The target is a DUF6036 domain-containing protein from Bacteria division WOR-3.

Target sequence: MKIQDIIKALNEEGVTYAVIGGVAVVLYGYVRFTKDIDLIIDFSETNVRRLISALSRLQFQPGVPVNPMDIADAAKRQEWIQEKNAQVVTFYNPHSQLLQIDILLTKSLSEVKTIKQQIDDLEICVVDYDDLIAMKKAVGRPTDLIDVEKLEQIKDA

Starting minibinder sequence: NEEEEKEEEKRKRLEEAAEEFAKEMEKKAKKIRDPKKIAKLFKIMAEFVEELEEEAEKGSSEEELKKVIKRYLERFLKVLQ

Folding the sequences together gives this model.
Amino acid sequence: MKIQDIIKALNEEGVTYAVIGGVAVVLYGYVRFTKDIDLIIDFSETNVRRLISALSRLQFQPGVPVNPMDIADAAKRQEWIQEKNAQVVTFYNPHSQLLQIDILLTKSLSEVKTIKQQIDDLEICVVDYDDLIAMKKAVGRPTDLIDVEKLEQIKDA
Amino acid sequence: NEEEEKEEEKRKRLEEAAEEFAKEMEKKAKKIRDPKKIAKLFKIMAEFVEELEEEAEKGSSEEELKKVIKRYLERFLKVLQ
């Protein structure tokens, strides 16, 4: 399963999303290995239905026994964040065990700027550069701070 | 149980191989601004993961997994040229 297959399915279903995380880092020019796909989405019921339809079509299912439509429920998202310390809902495909799709719970797509980029002839929506940097600084793990350093070196060059 | 232990060991071997590939890519990575090269790099990373999973499902040896790593690193370096 390739990232292009996933992005194509999201686009075909009309999902409102932006790519964040490692894929966004590579798209901005810091090439490092990344196998997971991290998404920030619009949490409307309509958009969550489209997301689930796209992921189900690719045989992705939640990594934990939750009703995936609960992603659209703000009270449920807050329950997961506060009581289970969850940052994402992970989807996996049993036939692609290394590949995960993570849906960010702590921020909505409406809270970030997005831009469109191209992978071959495929359009991909990605979080804006400044918001990507801000998000990685806020999380602040060693990997995130390395990403920030490398991306800033690229932009300054 | 034994089946659970075998699946956990298989997943651990996959994660170690992916990590080795990631470290080698990072040593040779450079700034890339060409959208066509970026697209090729995403294809290489995806195909690497798929082939690695296929080899592990077959019960391939650690030596066979290292051959997969080497082959995909060579493809990665060709894109950087």

Nothing was measured in the laboratory: all structures and effects on binding are computed predictions.

## Trial 1: F48K

F48K, in binder helix 2, is predicted to be deleterious. Phe48 rests against target Phe33, whereas lysine finds no stable partner. Binder Met25 also loses Phe33, and binder Glu26 loses its hydrogen bond to target Tyr30. A charged side chain probably makes a poor wall for the nonpolar enclosure around Phe33.

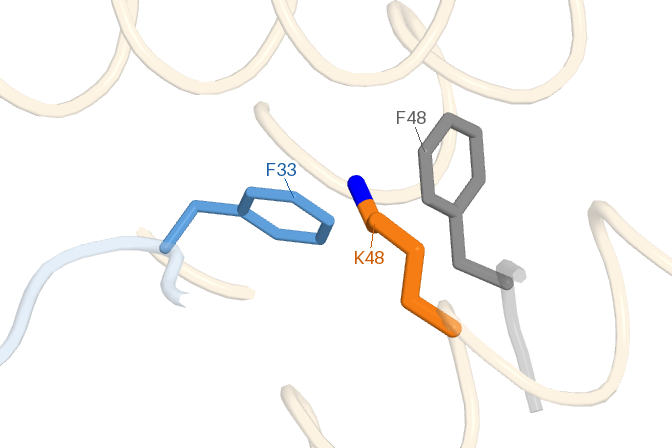
F48K beside target Phe33, with the old side chain in gray, the new one in orange and target residues in blue. In every panel, a dashed line is a polar contact in that particular model; only those that persist from model to model count as bonds in the text.

## Trial 2: A22L

The prediction for A22L, in helix 1, is deleterious. Leucine keeps alanine's contact with target Phe33 and reaches target Arg32, but binder Met25 no longer meets Phe33. The added bulk may crowd a useful neighbor away from the ring.

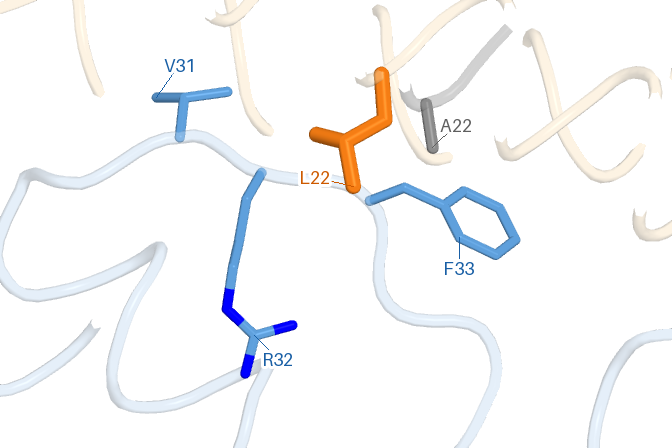
A22L with target Val31, Arg32 and Phe33.

## Trial 3: F48Y

F48Y is predicted to be deleterious. Tyrosine still lies against target Phe33, but binder Phe21 and Met25 lose that contact, and the bond from binder Glu26 to target Tyr30 disappears. Together with F48K, this suggests that the position tolerates polar groups poorly, even on an aromatic ring.

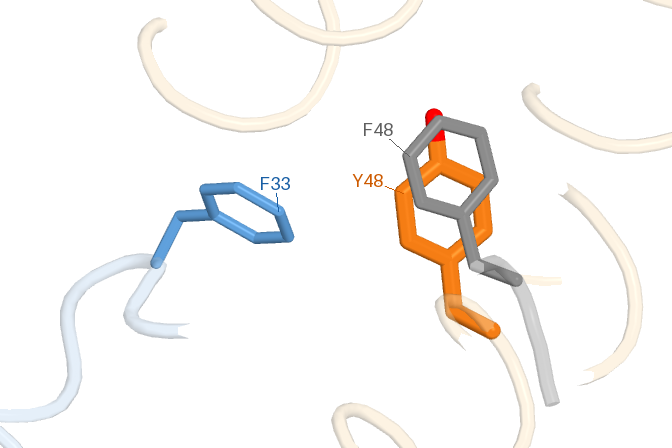
F48Y beside target Phe33.

## Trial 4: E15D

A neutral effect is predicted for E15D, in helix 1, and it is not retained. Both acidic side chains only graze target Leu98, so shortening this peripheral residue appears to matter little.

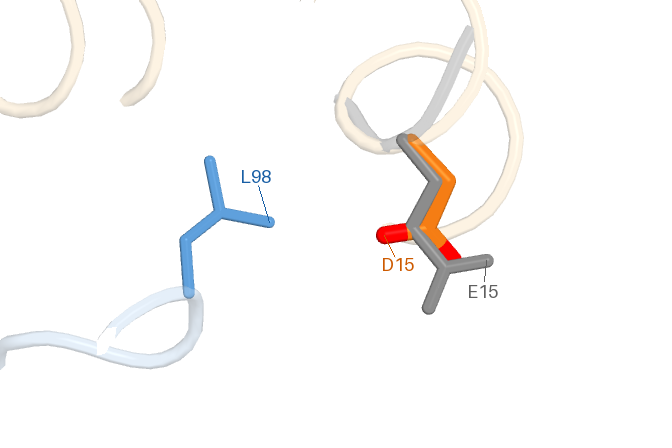
E15D near target Leu98.

## Trial 5: M25Q

M25Q, in helix 1, is predicted to be deleterious. Glutamine gives up methionine's packing against target Phe33, instead contacting target Arg32 and hydrogen bonding to the backbone of target Val31 and Phe33. These polar interactions apparently do not repay the lost nonpolar cover of the ring.

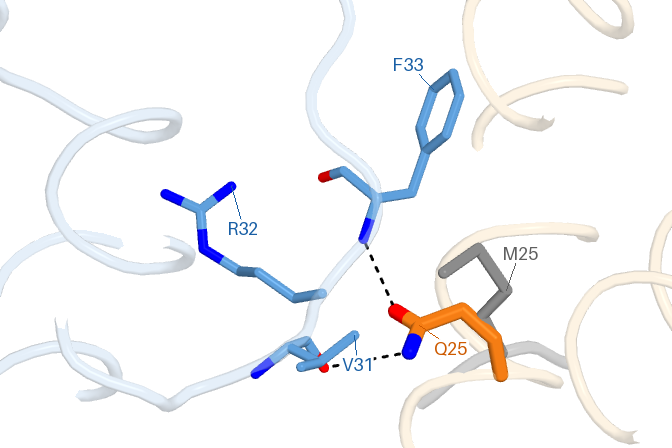
M25Q with target Val31, Arg32 and Phe33.

## Trial 6: F21D

For F21D, in helix 1, the predicted effect is strongly deleterious. Phenylalanine sits against target Phe33, which aspartate scarcely reaches, and binder Met25 and Met45 lose that ring too. Replacing a large aromatic group with a short, charged one likely disrupts the whole hydrophobic cluster.

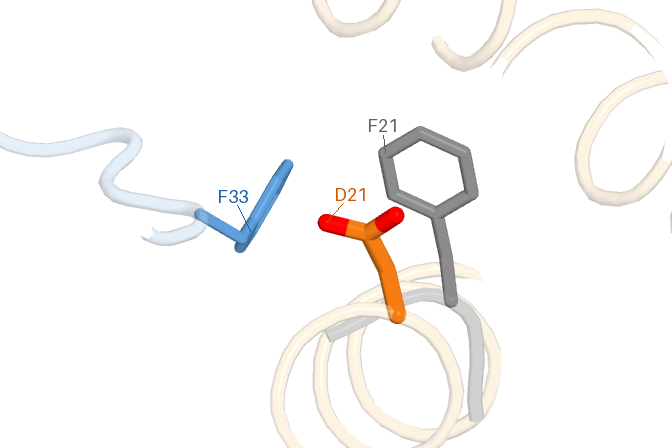
F21D beside target Phe33.

## Trial 7: E53K

The charge reversal E53K, in helix 2, is predicted to be deleterious. Glutamate lies against target Ser96 and Leu98 and hydrogen bonds to the backbone of Gln97 and Leu98 in that loop. Lysine makes no lasting contact, probably because it cannot accept hydrogen bonds from backbone amides as a carboxylate can.

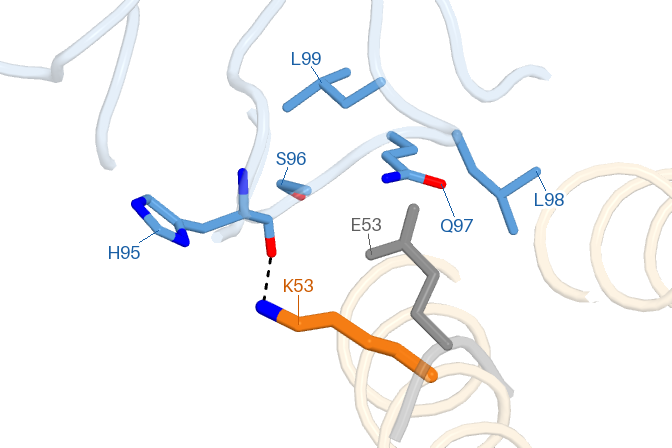
E53K with the target loop from His95 to Leu99.

## Trial 8: F42M

F42M, in helix 2, is predicted to be beneficial and enters the parent sequence. Methionine keeps phenylalanine's contacts with target Val26 and Leu27 but gives up target Ile3, Val23 and Ile119. Binder Ile38, Met45 and Glu50 gain packing against target Leu27, Val26 and Lys2, respectively, while binder Glu26 loses its bond to target Tyr30. A slimmer, flexible side chain may let the helix settle more closely.

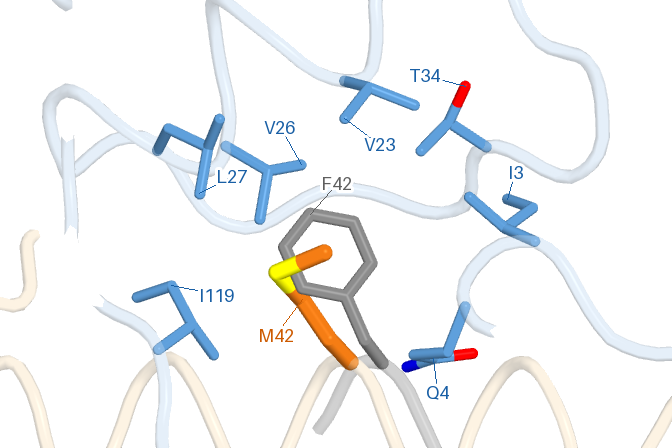
F42M with target Ile3, Val23, Val26, Leu27 and Ile119.

## Trial 9: E50N

Against the new parent sequence, E50N in helix 2 is predicted to be deleterious. Asparagine preserves the hydrogen bond to the backbone of target Met1, but loses the salt bridge to target Lys2 and the packing against both. These contacts seem to outweigh any repulsion between glutamate and nearby target Asp5.

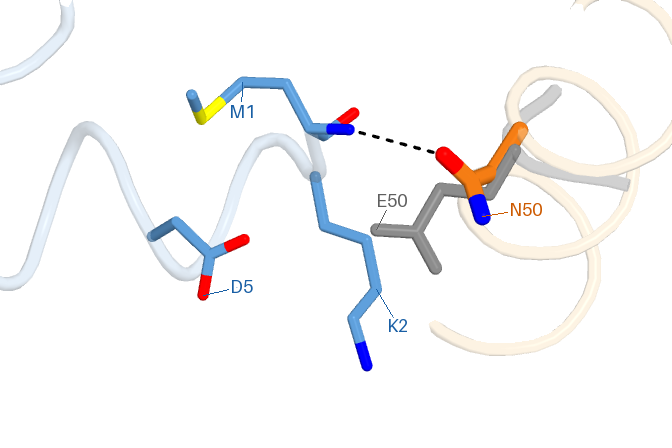
E50N with target Met1, Lys2 and Asp5.

## Trial 10: K31L

A beneficial effect is predicted for K31L, in the loop between binder helices 1 and 2, and it is carried forward. Lysine touches target Gln153 and Ile154 and hydrogen bonds to the former. Leucine forfeits the bond but keeps both neighbors and adds target Tyr30 and Lys150. Their ring and aliphatic carbons plausibly suit a nonpolar partner.

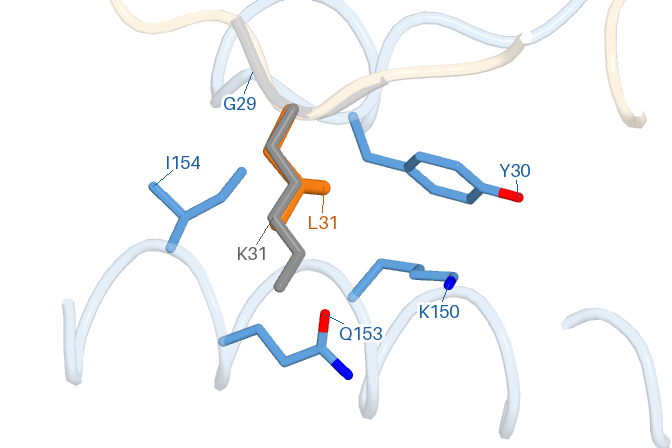
K31L with target Tyr30, Lys150, Gln153 and Ile154.

## Trial 11: I32T

The loop substitution I32T is predicted to be neutral and is not kept. Threonine loses isoleucine's contact with target Val31, while binder Arg33 gains a hydrogen bond to the backbone of target Lys155. The main-chain hydrogen bond from position 32 to target Gly29 persists, which may explain the tolerance.

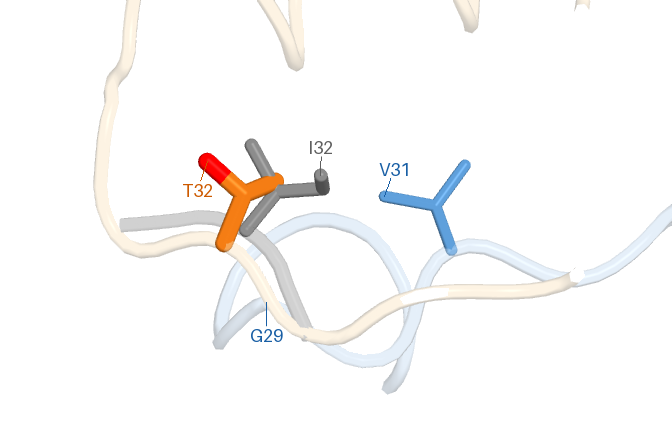
I32T with target Gly29 and Val31.

## Trial 12: A39P

A39P, in helix 2, is predicted to be deleterious. Alanine only skims target Ile119 and Asp120, whereas proline sits against Ile119. However, binder Arg33 loses its hydrogen bond to the backbone of target Ile154. Proline is rigid and lacks an amide hydrogen, so it may distort the helix and the preceding loop.

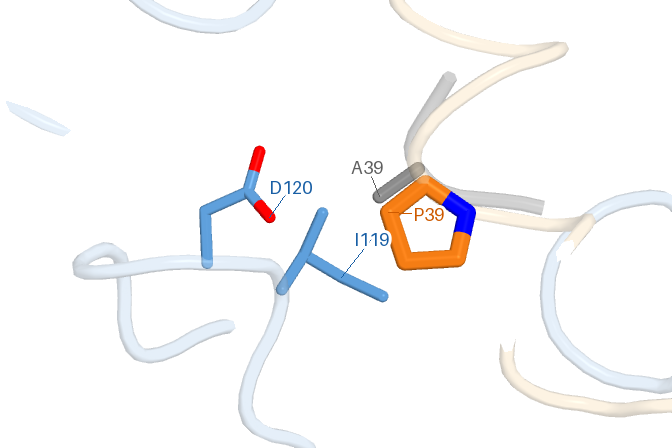
A39P with target Ile119 and Asp120.

## Trial 13: K43N

The prediction for K43N, in helix 2, is neutral, leaving the parent sequence unchanged. Lysine hardly reaches target Gln4, while asparagine hydrogen bonds to it and to target Asp120. Binder Ala39 and Met42 also gain contact with target Ile119. The contacts do not explain the lack of benefit.

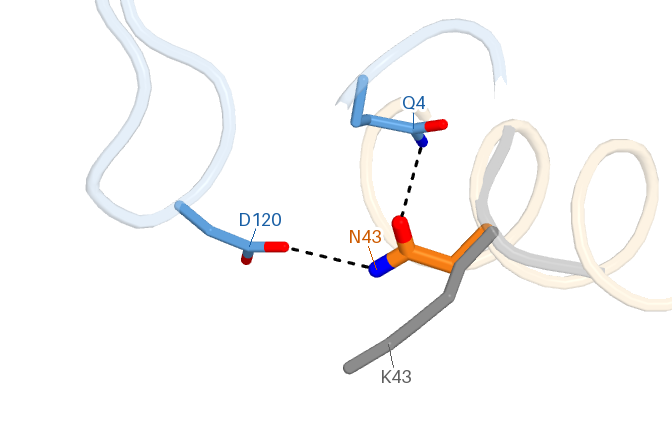
K43N with target Gln4 and Asp120.

## Trial 14: I32V

I32V is predicted to be neutral and is not adopted. Valine preserves both the main-chain bond to target Gly29 and the contact with target Val31, so isoleucine's extra carbon appears dispensable in this loop.

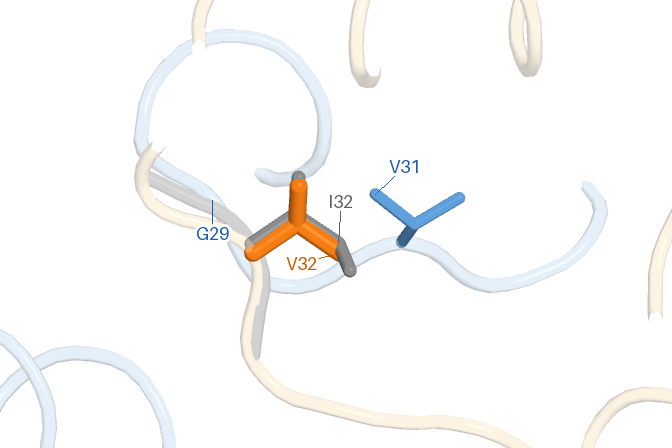
I32V with target Gly29 and Val31.

## Trial 15: L41Y

A deleterious effect is predicted for L41Y, in helix 2. Leucine contacts target Val31; tyrosine also reaches target Val26 and Arg32 and hydrogen bonds to the backbone of target Arg32 and Phe33. Binder Met42 gains a backbone hydrogen bond to target Gln4, but both it and binder Met45 lose Val26. The large ring may displace better-fitting neighbors.

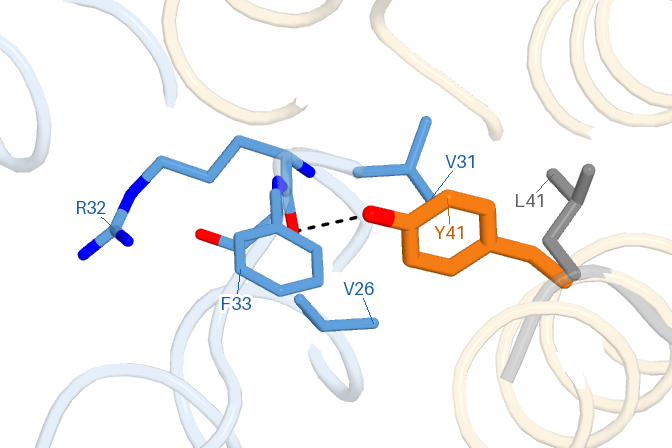
L41Y with target Val26, Val31, Arg32 and Phe33.

## Trial 16: A29T

A29T, in the loop after helix 1, is predicted to be beneficial and is retained. Alanine merely brushes target Tyr30 and Val31, whereas threonine nestles against Val31 and hydrogen bonds to its backbone. With a hydroxyl and a methyl group, threonine seems able to supply both interactions without displacing other contacts.

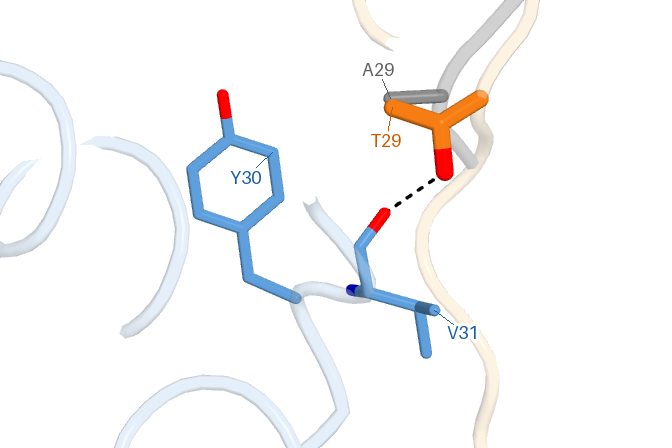
A29T with target Tyr30 and Val31.

## Final design and target preferences

The best design combines F42M, K31L and A29T. Together they are predicted to be strongly beneficial relative to the start, and the interface is modelled with confidence.

Final sequence: NEEEEKEEEKRKRLEEAAEEFAKEMEKKTKLIRDPKKIAKLMKIMAEFVEELEEEAEKGSSEEELKKVIKRYLERFLKVLQ

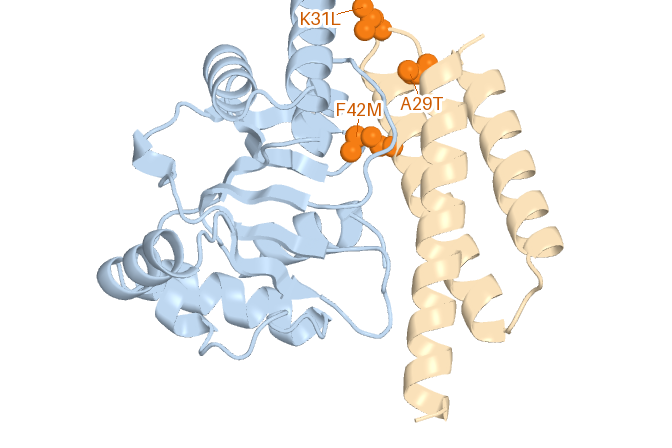
The final complex, with the target in pale blue, the binder in pale orange and side chains that differ from the start as orange spheres.

The predictions favor a nonpolar enclosure for target Phe33, built from binder Phe21 and Phe48, flexible Met25 and Met45, Val49, and small Ala18 and Ala22. Beside it, they favor methionine at binder position 42 against target Val26 and Leu27, and leucine at 41 against target Val31. In the binder loop, threonine suits position 29 and leucine suits 31, while 32 bonds through its main chain and accepts isoleucine, valine or threonine. Glutamate is favored at binder positions 50 and 53, facing target Lys2 and the backbone of target Gln97 and Leu98, respectively.

The predictions disfavor polar or charged groups at binder positions 21, 25 and 48, added bulk at 22 and 41, proline at 39, and loss of the carboxylate at 50 or 53. New contacts alone do not ensure a predicted gain, particularly when they cost existing packing around target Phe33 or Val26.